Client: The target is a bacterial Sel1 repeat family protein.

Target sequence: MTKKLLCFVFLTVSIFANAQNRYDTPANATFTNTYVPMTHEEMMLRAAAEVYREKRAREDFDKYSRTAYEYLQKKQIGYFTSYANAALSTGYYNSQLYYNLGISYYLSGQKRKGKKFLKKALKKGFLEANRALFAIKKKEILSYSWFIY

Starting nanobody sequence: QVQLVESGGGLVQAGGSLRLSCAVSGRISSGDIMGWFRQAPGKEREFVATILASDGDTLYADSVKGRFTISRDTAKNMVFLQMNSLKIEDTALYYCAVLKIRRGPGGQIPPSDEYWGQGTQVTVSS

Structure prediction before any mutation:
């Protein structure tokens, strides 16, 4: 009886510690309510669903990014931009993708948006964005050769 | 081939000022970029300010614009960061860096030509 309860409390504390960043847990639920099967099982199912959703989002980001760069290699910048934005819509990012989106928007004539993405890349440690921003300040003409992939 | 030594960090109260110095050993070419980056505990390293070796033009992070000034002494091969109106959120390890001119733009990831110092701690207290 007591060993079962200690094991259950230990498992629920571990789950709550991992999920503490997502939602609050009622204080009164911890003392006498730990054996409500629907609540514990529901928490486990929600945690598993969240992990699966996050895995799907990361896989989609990788897939869209790869597709975007395949189009970039073919010099199809419009398709690159579409798939790069699809990758960003997953909630994942990397600084190189921000950089190349910045170059893409700048070449398309959306210069303010292009600079905004280059600043995002630089803020995230993509130092080549510094070189691009200086080139823009110097009014150099950017070209396809500025993409990095 | 390039060595960087930062100095001038320390403890300062909010609203105060500090001046960071970076002694650069080695050759700096006209296409090179020099600057300052910072890293707070548990955060990614972030851009602060850079200066272009060819003409001294500068770029600043939005969070420091108007408060920080980057400058260079070419004769002494030094880079400075004047930090005014310091805020608690400016607390970080500050790195001097040199980005050498890229030798093969476009298409592929270039070789790393980044040189970094060891960093100097800046702590802003309330």
């Amino acid at each position: 009886m007591t060993k079962k309860l200690l094991c259950f409390v230990f498992l629920t504390v571990s789950i709550f510690a991992n999920a503490q960043n997502r939602y609050d847990t009622p204080a009164n639920a911890t003392f006498t309510n730990t054996y409500v099967p629907m609540t514990h099982e529901e928490m486990m199912l929600r945690a598993a669903a969240e992990v699966y959703r996050e895995k799907r989002a990361r896989e989609d980001f990788d897939k869209y990014s790869r597709t975007a760069y395949e189009y970039l290699q073919k010099k199809q910048i419009g398709y690159f931009t579409s798939y790069a934005n699809a990758a960003l819509s997953t909630g994942y990012y990397n600084s190189q993708l921000y950089y190349n989106l910045g170059i893409s928007y700048y070449l398309s004539g959306q210069k303010r948006k292009g600079k905004k993405f280059l600043k995002k890349a630089l803020k995230k440690g993509f130092l080549e964005a510094n070189r691009a921003l200086f080139a823009i300040k110097k009014k150099e003409i950017l070209s396809y050769s500025w993409f990095i992939y | 081939q390039v060595q960087l030594v930062e100095s001038g960090g320390g403890l300062v109260q909010a609203g105060g000022s500090l001046r960071l110095s970076c002694a650069v050993s080695g050759r700096i070419s006209s296409g090179d970029i020099m600057g300052w980056f910072r890293q707070a505990p548990g955060k990614e390293r972030e851009f602060v300010a850079t200066i272009l070796a060819s003409d001294g033009d500068t770029l600043y992070a939005d969070s420091v614009k108007g408060r920080f000034t980057i400058s260079r002494d070419t004769a002494k091969n030094m880079v400075f960061l004047q930090m005014n109106s310091l805020k608690i959120e400016d607390t970080a390890l500050y790195y001097c860096a040199v980005l050498k001119i890229r030798r093969g733009p476009g298409g592929q990831i270039p070789p790393s030509d980044e040189y970094w110092g060891q960093g100097t701690q800046v702590t802003v207290s309330s």

Consultant: All structures and outcomes here are computed predictions, not laboratory measurements.

Client: Numbering sequentially along each chain, the first step is Leu59Val + Ile109Val + Pro110Val in the binder. What happens?

Consultant: The predicted effect is strongly negative. In CDR2, Leu59 rests against the target's helical residues Leu133, Phe134 and Lys137, while in CDR3, Ile109 meets target Ile148 and Pro110 grazes it. The variant cannot be placed reliably. Valine may be too short at 59, but the CDR3 substitutions could also be responsible.

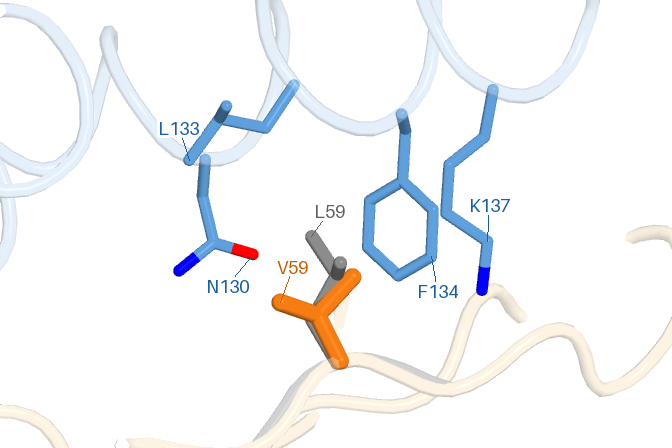
Leu59Val overlaid on the earlier pose, with the old side chain gray, the new one orange, and target Asn130, Leu133, Phe134 and Lys137 blue. In every panel, a dashed line is a polar contact in that particular model; only those that persist from model to model count as bonds in the text.

Client: What about Leu52Ile + Leu99Thr + Gly107Ser?

Consultant: That is a far poorer predicted binder, with no dependable pose. Originally, Leu52 lies against target Phe134, Leu99 against target Leu127 and Arg131, and Gly107 skims the target's C-terminal end. A small, polar threonine could leave Leu127 poorly covered, although its effect is not isolated.

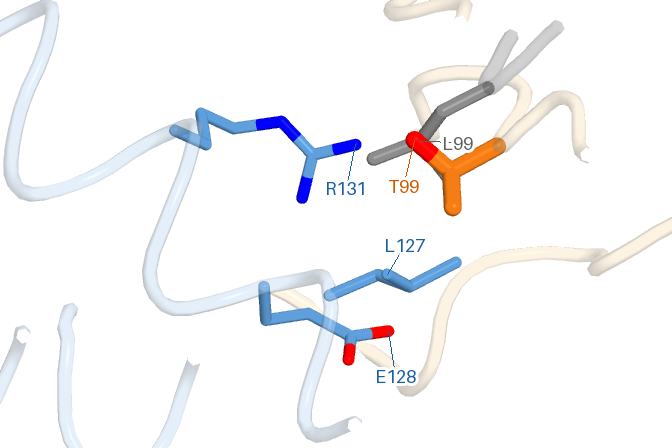
Leu99Thr beside target Leu127, Glu128 and Arg131.

Client: And Gly31Leu + Leu59Ser + Gly106Asn?

Consultant: It is expected to hurt badly. Gly31 and Gly106 only brush target Arg131 and Ser145, respectively, whereas Leu59 covers a largely nonpolar patch. Serine probably cannot do that job, and replacing glycines may also restrict the loops. Without a trustworthy pose, both remain inferences.

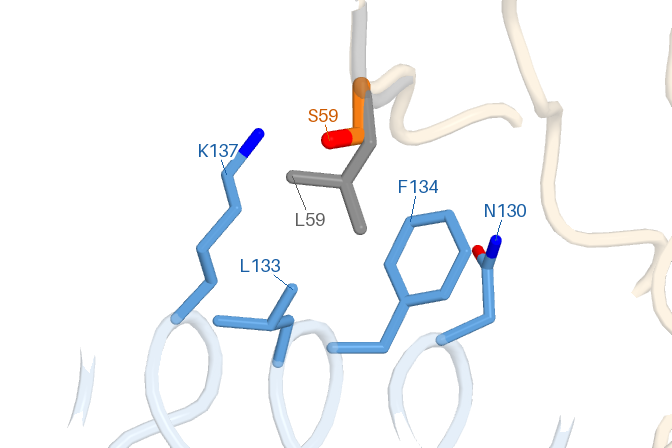
Leu59Ser overlaid on the earlier pose, near target Leu133, Phe134 and Lys137.

Client: How does Asp55Glu + Lys100Phe fare?

Consultant: Its predicted effect is strongly negative. Asp55 forms a salt bridge with target Lys138, and the backbone of Lys100 hydrogen-bonds to target Arg131. Glutamate keeps the charge but reaches farther, while phenylalanine puts a bulky ring in CDR3. Either might upset the fit, and the new arrangement is unresolved.

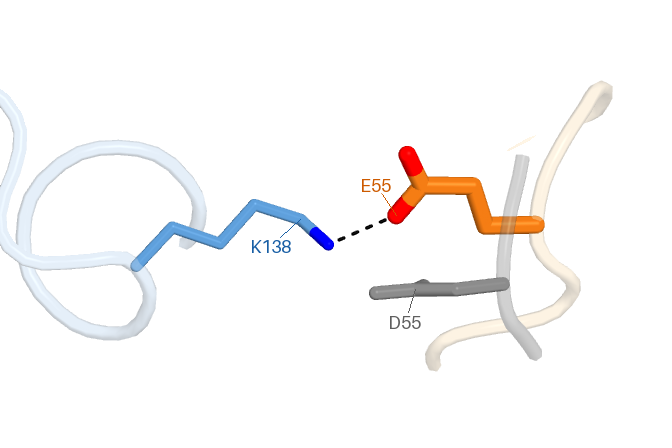
Asp55Glu beside target Lys138.

Client: What does Asp55Asn + Arg102Lys do?

Consultant: It is expected to hurt. Asparagine removes the charge that pairs with target Lys138. Binder Arg102 sits near the similarly positive target Arg131, and lysine retains that charge. The variant may thus lose an attraction while keeping a repulsion, though its placement is too uncertain to tell.

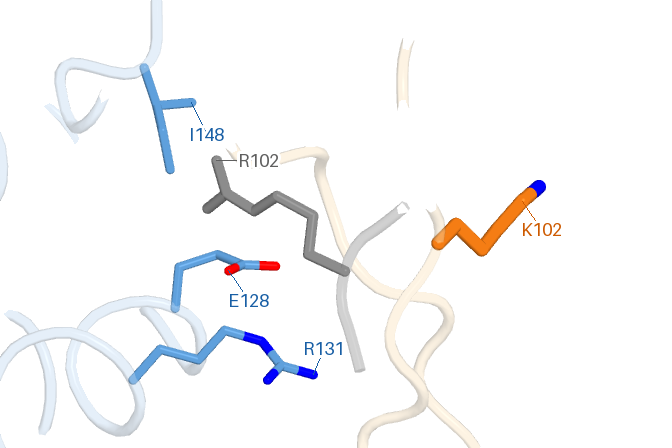
Arg102Lys with target Glu128, Arg131 and Ile148.

Client: What about Asp57Trp alone?

Consultant: This gives a far poorer predicted binder. In CDR2, Asp57 nestles against target Phe134 and Lys138 and forms salt bridges with Lys137 and Lys138. With tryptophan, no convincing complex emerges. A compact acid seems suited to these lysines, but lost charge and added bulk cannot be separated.

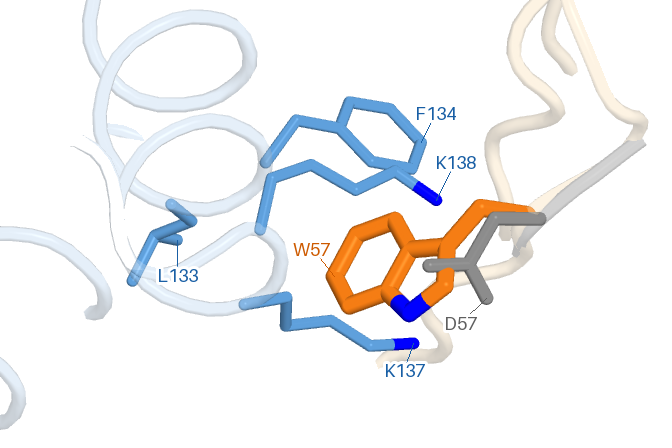
Asp57Trp overlaid on the earlier pose, near target Phe134, Lys137 and Lys138.

Client: Next is Ile101Val + Glu114Tyr.

Consultant: The predicted effect is negative, so the starting design remains the running best. Either side chain at 101 only grazes target Arg131. Glu114 leans on target Leu127; tyrosine keeps that contact, extends to Glu128, and hydrogen-bonds to Glu128 and the Leu127 backbone. These apparent gains do not explain the decline.

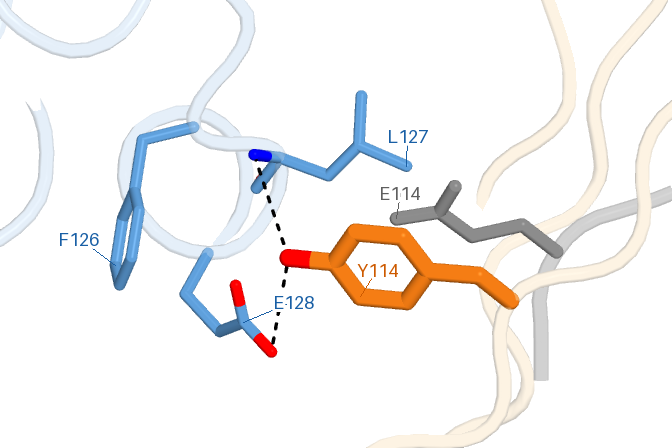
Glu114Tyr beside target Phe126, Leu127 and Glu128.

Client: And Ala97Val + Ile101Val?

Consultant: This pair is expected to help and becomes the running best. Ala97 has no stable target contact, whereas Val97 just reaches target Leu127, and Val101 now settles against target Arg131. Elsewhere, binder Phe37 gains contact with target Gly125, the Ser112 backbone bonds to target Glu128, and Ile109 shifts from target Ile148 to Trp146. CDR3 may be seating differently. Since Ile101Val also appears in the previous step, its companion substitution seems to matter.

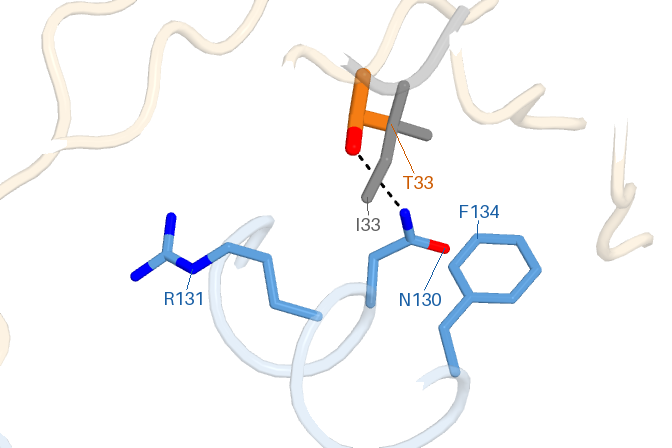
Ile33Thr beside target Asn130, Arg131 and Phe134.

Client: That step comes after Ile33Thr + Asp55Ser + Gly106Asn, made on the starting design. How does that combination compare with the start?

Consultant: It is expected to hurt greatly and has no reliable pose. In CDR1, Ile33 fits against target Asn130, Arg131 and Phe134. Threonine offers less nonpolar surface, and serine at 55 cannot form the salt bridge to target Lys138; either loss, or the glycine replacement, could contribute. Only Ala97Val + Ile101Val is carried forward.

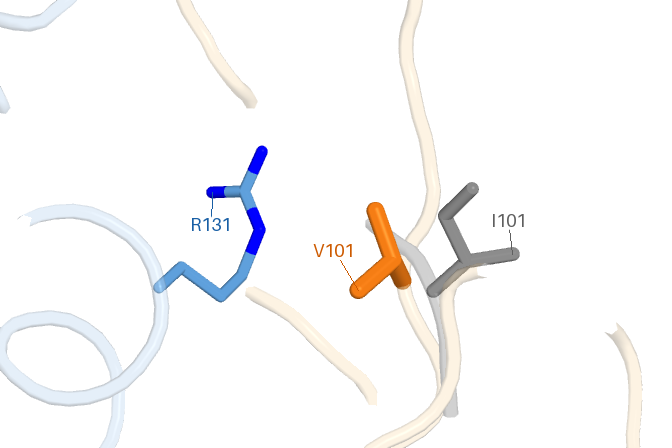
Ile101Val beside target Arg131.

Client: With those valines in place, what does Thr50Ile + Asp55Ser do?

Consultant: The predicted effect is strongly negative. Thr50 in CDR2 both touches and hydrogen-bonds to target Asn130. Isoleucine lacks its hydroxyl, and serine removes the charge facing target Lys138. Losing these polar interactions is a plausible cause, but the variant cannot be positioned with confidence.

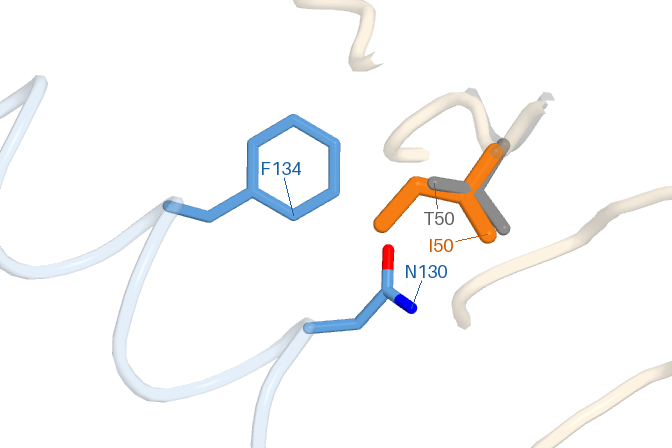
Thr50Ile overlaid on the earlier pose, near target Asn130 and Phe134.

Client: How about Gly107Ser by itself?

Consultant: The predicted effect is about neutral, and the running best keeps glycine. Gly107 lightly brushes target Ser145, while serine has no lasting contact; binder Phe37 also loses its contact with target Gly125. This tolerance suggests that the earlier decline with Gly107Ser owes more to Leu52Ile or Leu99Thr, although the background differs.

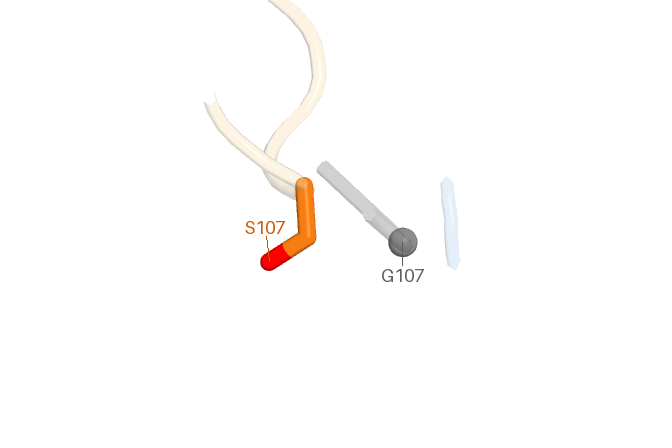
Gly107Ser with the old binder overlaid on the new pose and no target residue close enough to draw.

Client: What happens with Ser29Phe + Leu52Asn + Ile109Pro?

Consultant: It is a better predicted binder, and all three substitutions enter the running best. Position 29 has no steady contact before or after, and Asn52 lies against target Phe134 as leucine does. Ile109 contacts target Ser145 and Trp146, with a backbone hydrogen bond to Ser145, while proline only skims Ser145 and Arg131.

Around them, binder Ser54 gains a hydrogen bond to target Lys138, the Gln108 backbone bonds to target Arg131, and Pro110 meets target Glu128. Asp57 loses its salt bridge to Lys138, and Thr58 its backbone bond to target Lys137. Proline may reshape CDR3 usefully, but no single substitution can take the credit.

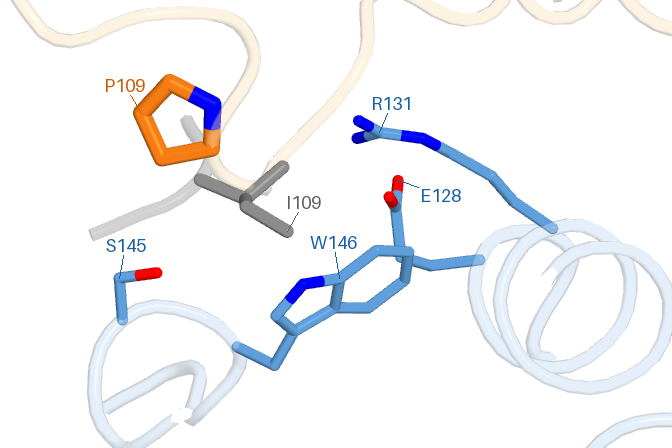
Ile109Pro with target Glu128, Arg131, Ser145 and Trp146.

Client: And Pro110Leu?

Consultant: The predicted effect is positive, making this the running best. Pro110 lies against target Glu128, Trp146 and Ile148, whereas Leu110 makes a backbone hydrogen bond to target Arg131. The binder's Arg102 backbone also bonds to Arg131, and Thr58 regains its bond to target Lys137. In exchange, Gln108 loses its Arg131 bond, Val97 loses contact with target Leu127, and binder Arg103 brings positive charge near Arg131. Removing the proline ring may free the backbone to fit around that arginine.

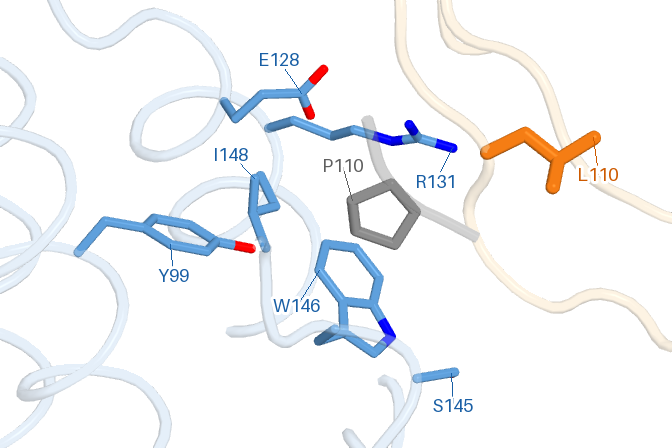
Pro110Leu with target Glu128, Arg131, Trp146 and Ile148.

Client: What about Asn52Leu + Pro109Ile + Leu110Pro?

Consultant: Restoring these starting residues is expected to hurt. Position 52 still meets target Phe134. Pro109 by now rests on target Ser145 and Trp146, but isoleucine keeps only Trp146, and Pro110 trades the Arg131 bond for a glancing contact with target Glu128. Binder Arg102 and Ser54 lose their hydrogen bonds too. Those losses apparently outweigh recovering the Asp57 salt bridge to target Lys138 and easing the repulsion at binder Arg103.

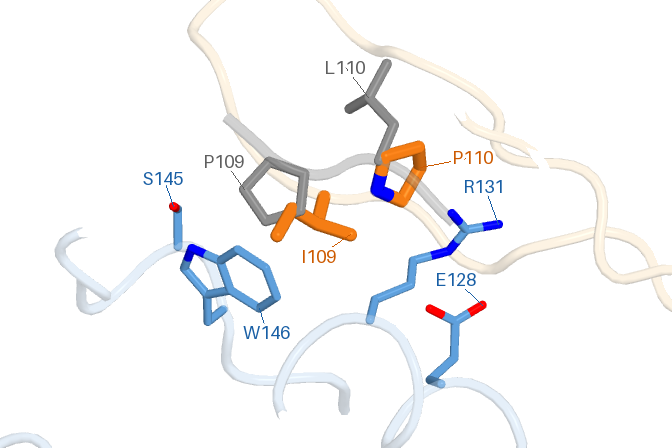
Pro109Ile + Leu110Pro with target Glu128, Arg131, Ser145 and Trp146.

Client: How does Pro109Ser fare?

Consultant: It yields a far poorer predicted binder. Proline sits against target Ser145 and Trp146, while the serine variant finds no credible pose. The ring probably supplies both nonpolar contact and a backbone constraint that a small, flexible serine cannot match.

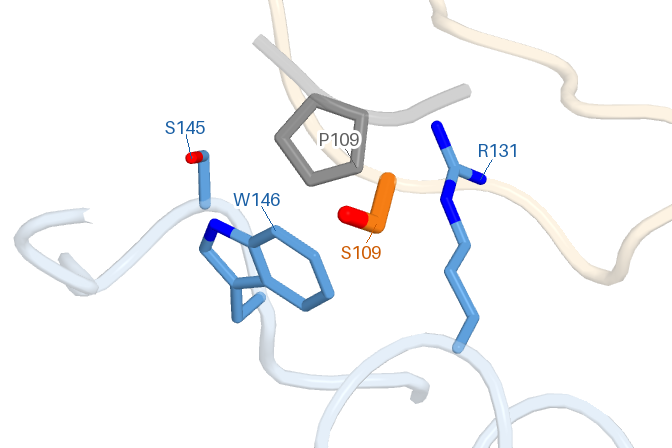
Pro109Ser overlaid on the earlier pose, near target Arg131, Ser145 and Trp146.

Client: And Arg103Gly + Glu114Tyr?

Consultant: The predicted effect is strongly negative. Although close to target Arg131, Arg103 forms a salt bridge with target Glu140; glycine makes no steady contact. Tyr114 again keeps target Leu127 and adds contact and a hydrogen bond with Glu128. Binder Leu99 gains contacts and Leu59 shifts from target Leu133 to Asn130, but Glu44 loses its salt bridge to target Lys124, and Asp57 no longer presses against target Lys137. Lost charge pairing and a looser loop may contribute, as may the tyrosine.

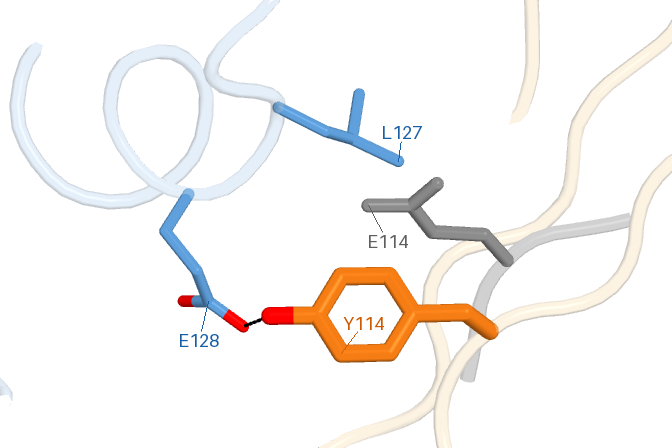
Glu114Tyr beside target Leu127 and Glu128.

Client: Which design is best overall?

Consultant: The one carrying Ser29Phe + Leu52Asn + Ala97Val + Ile101Val + Ile109Pro + Pro110Leu. It is a far better predicted binder than the start, with a confidently modelled interface.

Final sequence: QVQLVESGGGLVQAGGSLRLSCAVSGRIFSGDIMGWFRQAPGKEREFVATINASDGDTLYADSVKGRFTISRDTAKNMVFLQMNSLKIEDTALYYCVVLKVRRGPGGQPLPSDEYWGQGTQVTVSS

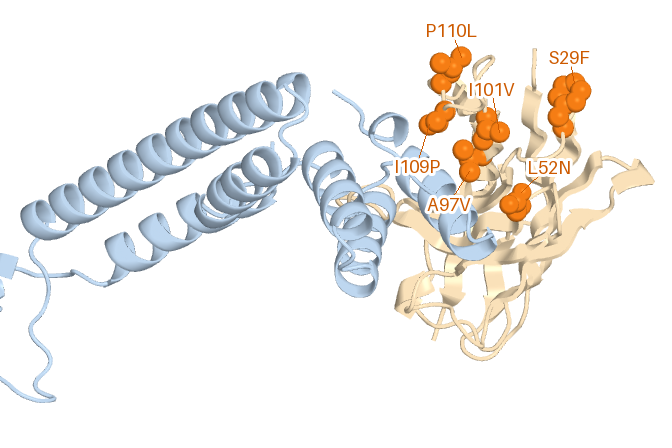
The whole final complex, with the target pale blue, the binder pale orange, and side chains that differ from the start as orange spheres.

Client: So what does this target want from a binder?

Consultant: The predictions favor nonpolar cover for its helical surface. Binder Phe37, Leu99 and Trp116 surround target Leu127 together with Glu114, Phe47 meets target Leu122, and Ile33 and Leu59 cover target Phe134. Polar partners complete the site: Thr50 for target Asn130, Ser54 for target Lys138, and the acids Asp57 and Glu44 for target Lys137 and Lys124, respectively.

In CDR3, they favor valines at 97 and 101 as a pair, proline at 109 against target Ser145 and Trp146, and leucine over proline at 110. This loop offers target Arg131 backbone hydrogen bonds from 102 and 110, while Ser112 bonds to target Glu128 and Arg131, and Arg103 pairs with target Glu140.

The clearest things to avoid are tryptophan at 57 and serine at 109. Shrinking Leu59, replacing Asp55 and introducing Tyr114 also look unfavorable, though each appears only in combinations. Extra contacts alone do not ensure better predicted binding.